Nanobody variants against an SRPBCC domain-containing protein

The target was an SRPBCC domain-containing protein from Solirubrobacterales: MARDLSITRVYNATPQQLWDAWTQPEQLARWWGKRGWNAKPESIELDVRPGGTFRVTTVSDEDGSEMTNEGTYDEVQPPHRLTFGETVVTFTKLDDGRTEMHFHTTTEAQDELFQRMSKGVESAFDRLEEALAP

The starting nanobody, numbered sequentially like the target, was: QVQLQESGGGLVQAGGSLRLSCAASGTISGYIIDGWYRQAPGKQREWVAGIARGGSTRYADFVKGRFTISRDNAKNTVFLQMNSLKPEDTAVYYCNRWIKTFFAEENPWGKGTQVTVSS

In silico complex, binder last:
């Protein structure tokens, strides 16, 4: 049974700034990964186009373990909509100048794995906020 | 947590065949890489066969075409067909799975099933 994970965050940034944070390798490297895990900049491959692939490896500070995220982009509609696999990310400008990021994905992960995924995504999105700060 | 359960082991004469099964609990599918390993008494655990996300298979050199790994995604089950068994194939056989999600993964192991090949 598939489960949905939906997360909405509001950032003090423009849609273009959030778009760049997801699509520029040097910016992605600043936030991709749950806390305690950092992206290897040389591992980041982003071919941001429909049918293009991406690949990012993070390394644990605790024991040097590695975790790789990879996939294929479907929709690439800058600066508002990026999709890959079962994942949709949108950036919507709000009336007050901030931007709402909506993240939605579907996963077959259940129980503890689902909770660890959800917690990791929230953690990474906290780091995204920090990376966007002046 | 995903749990793996092997079955199909037992005692068989040299030259015989066995089919091992590895059933995974739950409904988890997704980015999955499966493998079979074995451990003989007094030896380190060694890789036997693997099946990647896209279904491509790989085998250790000692298999020499005698074993076949396969996966039934609908039943969430991985198989190891072992033919032309030799006494040196005697070991506990373990299945192992990598399940990957955003920023989280599991790498569960089964409890193992004993394969004994008599001469």
């Amino acid at each position: 049974m598939a489960r949905d994970l939906s997360i909405t965050r509001v950032y003090n940034a423009t849609p273009q700034q959030l778009w760049d944070a997801w699509t520029q390798p040097e910016q992605l490297a600043r936030w991709w990964g749950k806390r305690g895990w950092n992206a290897k900049p040389e591992s980041i491959e982003l071919d941001v186009r429909p049918g293009g692939t991406f690949r990012v490896t993070t390394v644990s500070d605790e024991d040097g373990s590695e975790m790789t995220n990879e996939g294929t982009y479907d929709e690439v509609q800058p600066p508002h909509r990026l999709t890959f696999g079962e994942t949709v990310v949108t950036f919507t400008k709000l009336d007050d100048g901030r931007t709402e990021m909506h993240f939605h994905t579907t996963t077959e992960a259940q129980d503890e794995l689902f909770q660890r995924m959800s917690k990791g995504v929230e953690s990474a999105f906290d780091r995204l906020e920090e990376a966007l700060a002046p | 947590q995903v749990q793996l359960q092997e079955s199909g082991g037992g005692l068989v004469q040299a030259g015989g065949s066995l089919r091992l099964s590895c059933a995974a609990s739950g409904t988890i599918s997704g980015y999955i890489i499966d493998g079979w390993y074995r451990q003989a008494p007094g030896k380190q655990r060694e890789w036997v066969a693997g099946i990647a996300r896209g279904g491509s298979t790989r085998y250790a050199d000692f298999v020499k075409g005698r074993f076949t790994i396969s996966r039934d995604n609908a039943k969430n089950t991985v198989f190891l067909q072992m033919n032309s068994l030799k006494p040196e194939d005697t070991a506990v056989y373990y299945c192992n799975r990598w399940i990957k999600t955003f920023f989280a993964e599991e790498n569960p192991w089964g409890k193992g099933t004993q394969v004994t090949v008599s001469s």

All structures and binding outcomes here were computed predictions, not laboratory measurements.

The first variant combined T27E in CDR1 with A104F/E106S in CDR3. The starting design, which served as the current lead, could not be placed reliably on the target, so the old residues had no known partners. The predicted call was worse binding. The variant's position was just as uncertain, leaving no contacts to explain the result.

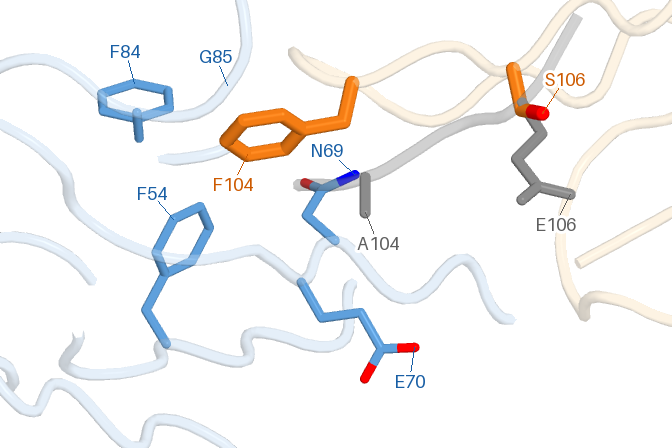
A104F/E106S near target F54, N69 and F84, with the old binder laid onto the new pose, old side chains gray, new ones orange and target residues blue. Each close-up shows one of several predicted models, with close polar atoms joined by dashes; only those that persist from model to model count as bonds in the text.

S29M/Y31S/F103W changed two CDR1 residues and enlarged an aromatic side chain in CDR3, again at positions with no established contacts. The combination weakened predicted affinity. No dependable binding mode emerged, and the loss could not be assigned to any one replacement.

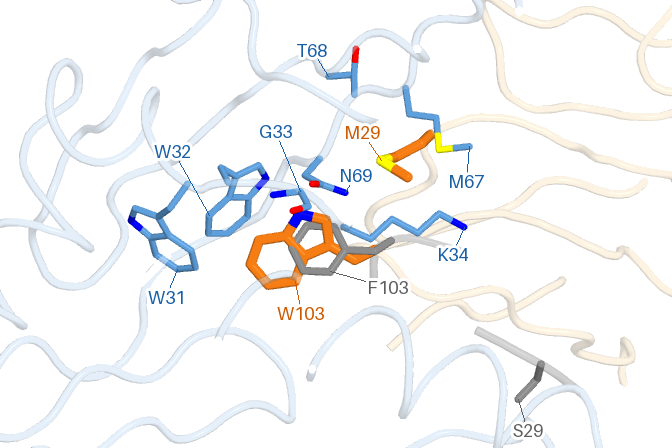
F103W and S29M with target W31, W32, K34 and M67.

Y31R/F103Q exchanged two aromatic binder residues, neither with a known partner, for a charged and a polar one. Set against the current lead, this variant was a weaker predicted binder. Its placement also remained unresolved.

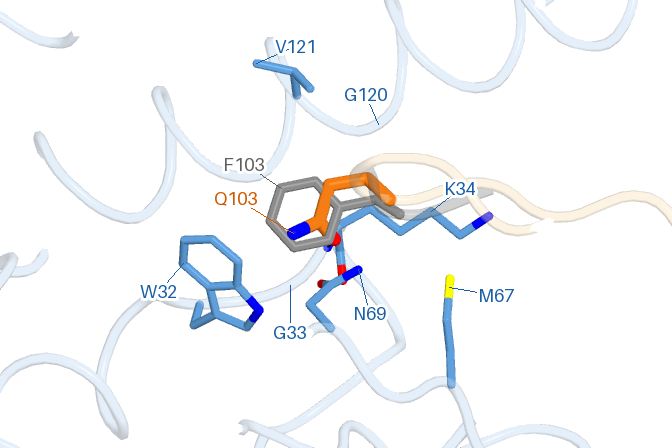
F103Q with target W32, K34, M67 and V121.

F103I alone kept that CDR3 position hydrophobic but removed its ring, whose contacts were still unknown. Predicted binding was worse than that of the current lead. There was no trustworthy structure to show why, but hydrophobicity alone apparently did not substitute for phenylalanine.

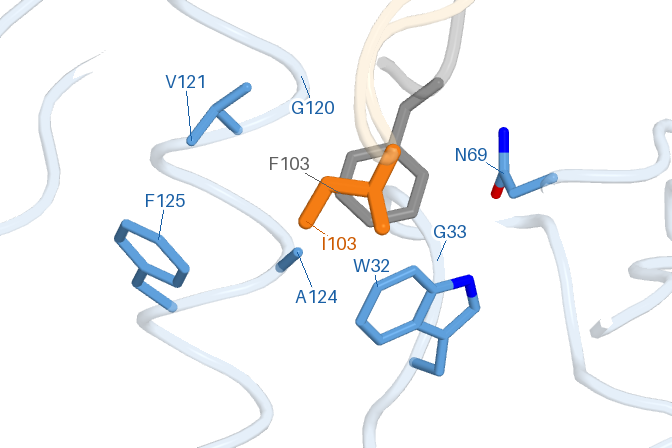
F103I with target W32, V121, A124 and F125.

K100R/F102L/E106L replaced three CDR3 residues that had no defined contacts. The variant was predicted to bind better and became the current lead. It also settled into a credible pose. Binder R100 hydrogen-bonded to the backbone of target E66 and lay against M67. Binder L102 met target W32, F103, M117 and V121, while binder L106 rested on the helical target residues E112, L113 and R116. The leucines plausibly suited these largely nonpolar contacts, and removing E106 may have spared a repulsion from target E112, but the individual contributions were not separated.

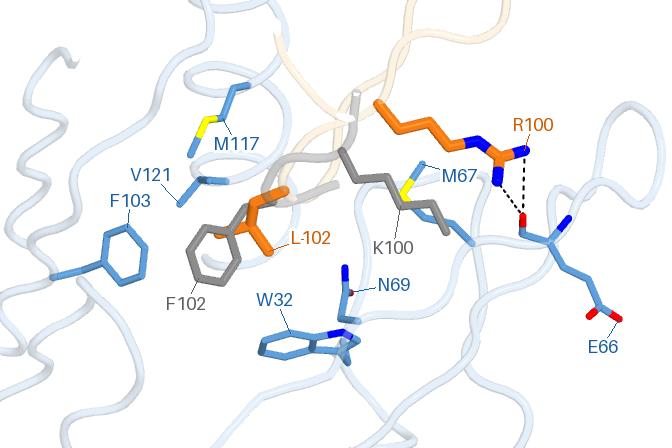
F102L and K100R with target W32, E66, M67, M117 and V121.

L106P altered the binder leucine lying against target E112, L113 and R116. With proline swapped in, the nanobody ended up a weaker predicted binder. The pose became uncertain again. Proline has less reach than leucine and restricts the backbone, so either lost packing or a distorted CDR3 could have been responsible.

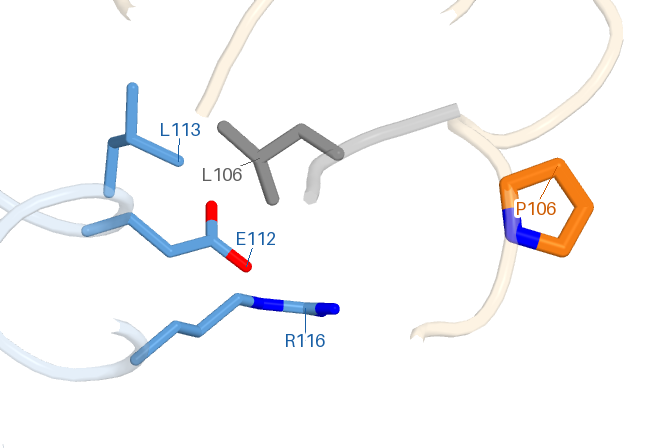
L106P with target E112, L113 and R116, the variant laid onto the earlier design's pose.

R100N/L102F/L106Q changed the binder arginine at target E66 and M67, the leucine at W32, F103, M117 and V121, and the leucine at E112, L113 and R116. The predicted call was far worse binding. No reliable pose survived. A shorter side chain at 100, a bulkier one at 102 and a more polar one at 106 could each have disturbed the fit.

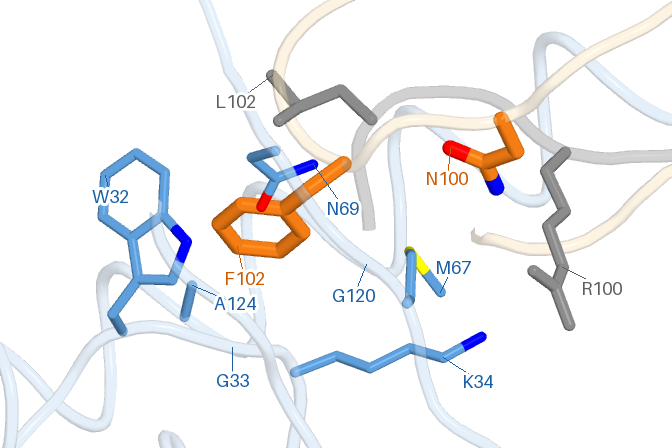
L102F and R100N with target W32, K34, M67 and N69.

T101S/A104P/E105K addressed the intervening CDR3 positions. Binder T101 had touched target L113 and M117, and binder A104 had touched R116 and M117. Binder E105 had formed a salt bridge with target K34, packed against W37 and M67, and hydrogen-bonded through its backbone to R116. The replacements lowered predicted affinity, and the model could no longer place the nanobody with confidence. Putting lysine opposite target K34 was a likely liability, although the proline or the serine could also have contributed.

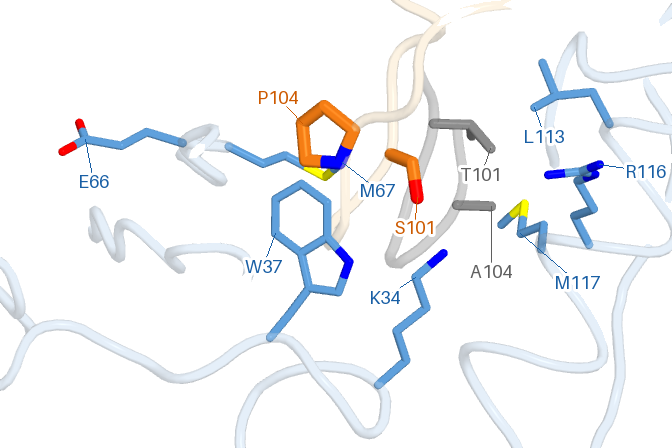
T101S and A104P with target L113, R116 and M117, the variant laid onto the earlier design's pose.

T101A alone trimmed the binder threonine that touched target L113 and M117. Set against the current lead, it was a stronger predicted binder and was carried forward. Binder A101 kept only the contact with target L113, so added contacts did not explain the gain. Removing a hydroxyl and a branch beside hydrophobic side chains may have let the loop sit more comfortably.

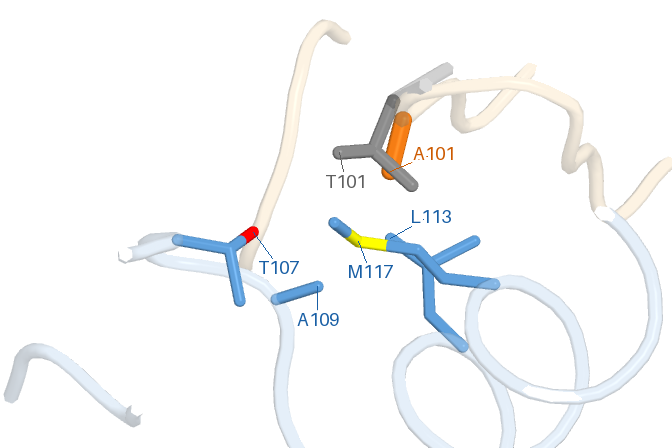
T101A with target T107, A109, L113 and M117.

L102Y/L106G replaced both binder leucines, the first now resting on target M117 and V121 and the second on E112, L113 and R116. Predicted binding was far worse than that of the current lead, and the pose was lost. Tyrosine may have been too large or polar for its site, while glycine left no side chain to cover the target helix.

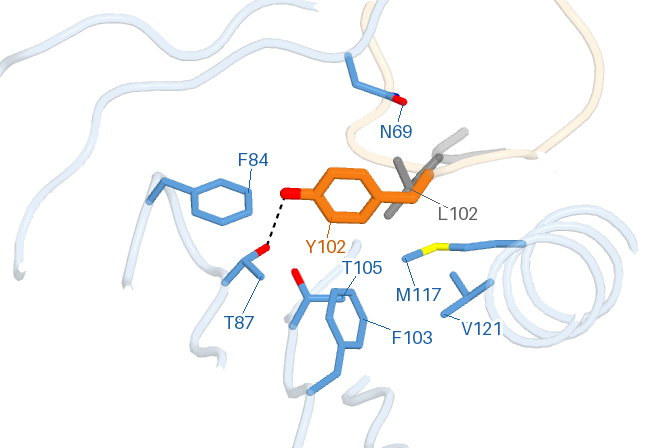
L102Y with target N69, F103, M117 and V121.

S29L/A101I/L106D involved a CDR1 serine that only grazed target E108, A109, Q110 and L113, the binder alanine on L113, and the leucine on E112, L113 and R116. The variant was a far poorer predicted binder, with no dependable placement. Isoleucine may have crowded a position where trimming had helped, and aspartate would have put a negative charge near target E112. Neither explanation was tested separately.

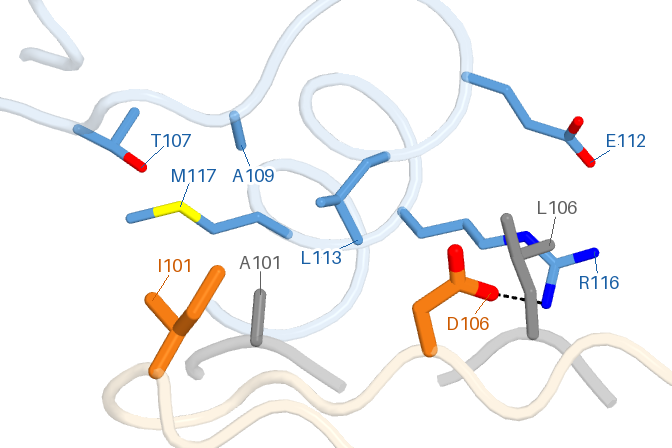
A101I and L106D with target E112, L113, R116 and M117.

I99V/L102E/L106Y shortened a binder isoleucine that brushed target L113 and again replaced the leucines on M117 and V121 and on E112, L113 and R116. With these swapped in, the nanobody was expected to bind far more weakly. Its position could not be resolved. Burying glutamate against methionine and valine would be costly, which made L102E a plausible but unconfirmed cause.

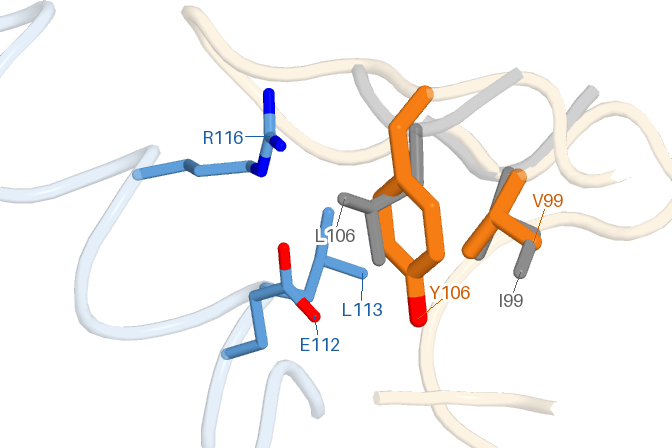
L106Y and I99V with target E112, L113 and R116.

S29F put an aromatic ring in place of the binder serine that skimmed target E108, A109, Q110 and L113. The predicted call was worse binding. Binder F29 packed against target E108 alone. The ring may have been poorly seated, lying by an acidic loop residue without reaching the nonpolar surface nearby.

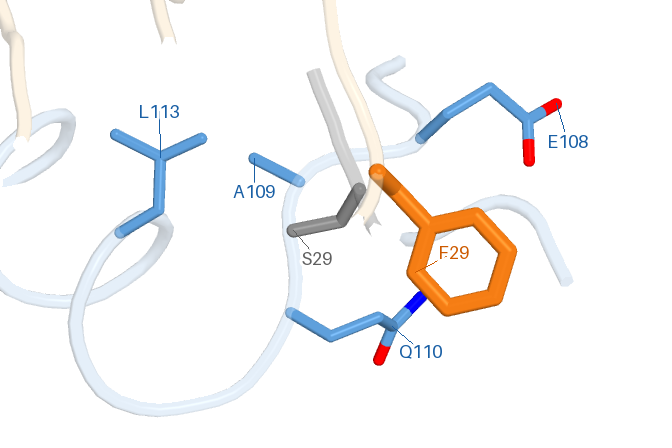
S29F with target E108, A109, Q110 and L113.

T27V/L106V replaced a CDR1 threonine that had no consistent target contact and the binder leucine on target E112, L113 and R116. The pair reduced predicted affinity. Binder V27 picked up target Q110, and binder S29 now packed on E108. Binder V106 retained target E112 and L113 but lost R116, suggesting that valine was too short and that the CDR1 contacts did not compensate.

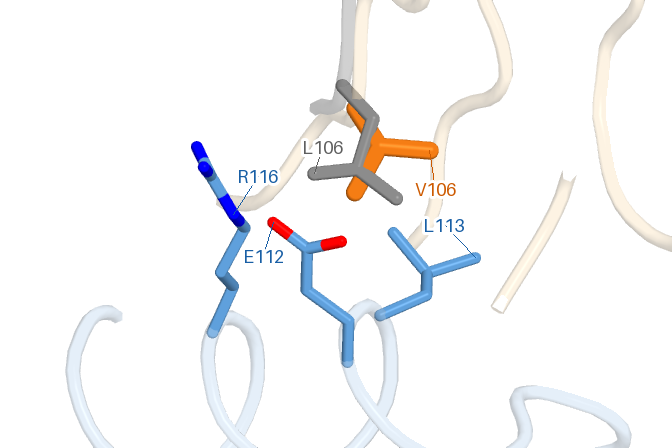
L106V with target E112, L113 and R116.

S29F/I33G paired the replacement of the lightly contacting binder serine with removal of a CDR1 isoleucine side chain that had no steady target partner. Set against the current lead, the variant was a stronger predicted binder and took its place. Binder F29 now packed on target E108, A109 and L113, and binder I99 also settled against L113. Binder G33 made no steady contact itself. Since S29F alone had fared worse, I33G made the difference in this pairing, perhaps by giving CDR1 the room or flexibility to seat the ring. I33G was not tested alone.

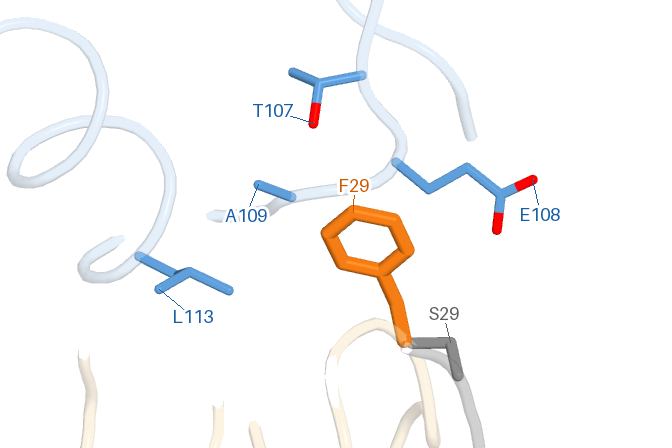
S29F with target T107, E108, A109 and L113, the old binder laid onto the new pose.

F29R exchanged the binder ring on target E108, A109 and L113 for a positively charged side chain. Predicted binding was far worse than that of the current lead. Binder R29 formed a salt bridge and a backbone hydrogen bond with target E108, hydrogen-bonded to the backbone of target T106 and touched E86. Binder Q1, A101 and L102 gained target Q110, M117 and W32, respectively. However, binder I99 lost target L113, and binder L102 lost M117 and V121. The new polar bonds appeared to shift the nanobody at the expense of its hydrophobic packing on the helix.

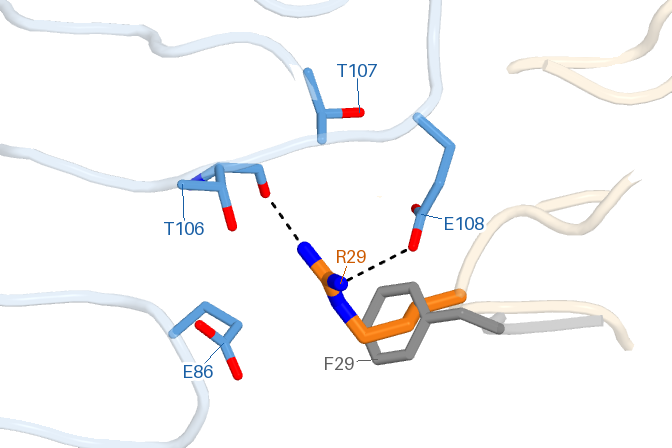
F29R with target E86, T106, T107 and E108, the old binder laid onto the new pose.

The best design overall carried S29F/I33G/K100R/T101A/F102L/E106L. It was predicted to bind far better than the start, although confidence in its interface was only moderate. Its sequence was: QVQLQESGGGLVQAGGSLRLSCAASGTIFGYIGDGWYRQAPGKQREWVAGIARGGSTRYADFVKGRFTISRDNAKNTVFLQMNSLKPEDTAVYYCNRWIRALFAELNPWGKGTQVTVSS

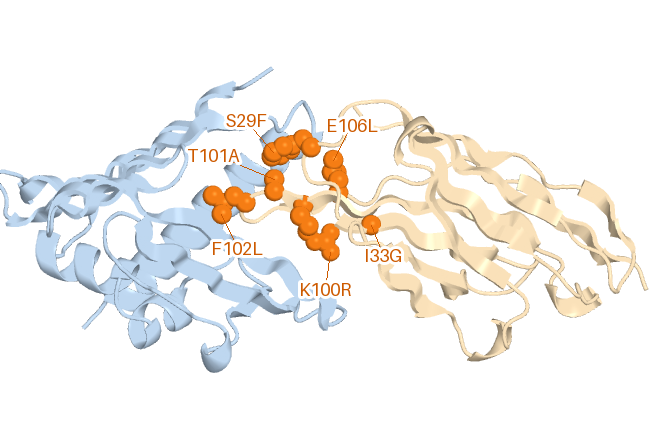
The whole final complex, with the target pale blue, the binder pale orange and side chains that differ from the start as orange spheres.

The predictions favored a largely hydrophobic CDR3 laid along the helical target surface from E112 to A124. Binder position 102 suited leucine against target M117 and V121, and position 106 suited leucine spanning E112, L113 and R116. Binder F103 covered target W32, G33, G120, V121 and A124, while small alanines at 101 and 104 fitted against L113 and against R116 and M117, respectively. Binder E105 supplied the negative charge for target K34 and lay against W37, and binder R100 rested on M67. Target L113 also drew in binder I99 and F29, the latter favored only in company with G33.

The predictions disfavored proline at binder 106 and arginine at 29, despite the salt bridge it made. Variants with aromatic or charged residues at 102, other substitutes for leucine at 106, isoleucine at 101 or lysine at 105 also fared worse, though always alongside other replacements. Overall, the modelled interface favored preserving close nonpolar packing on the target helix over adding contacts at its edge.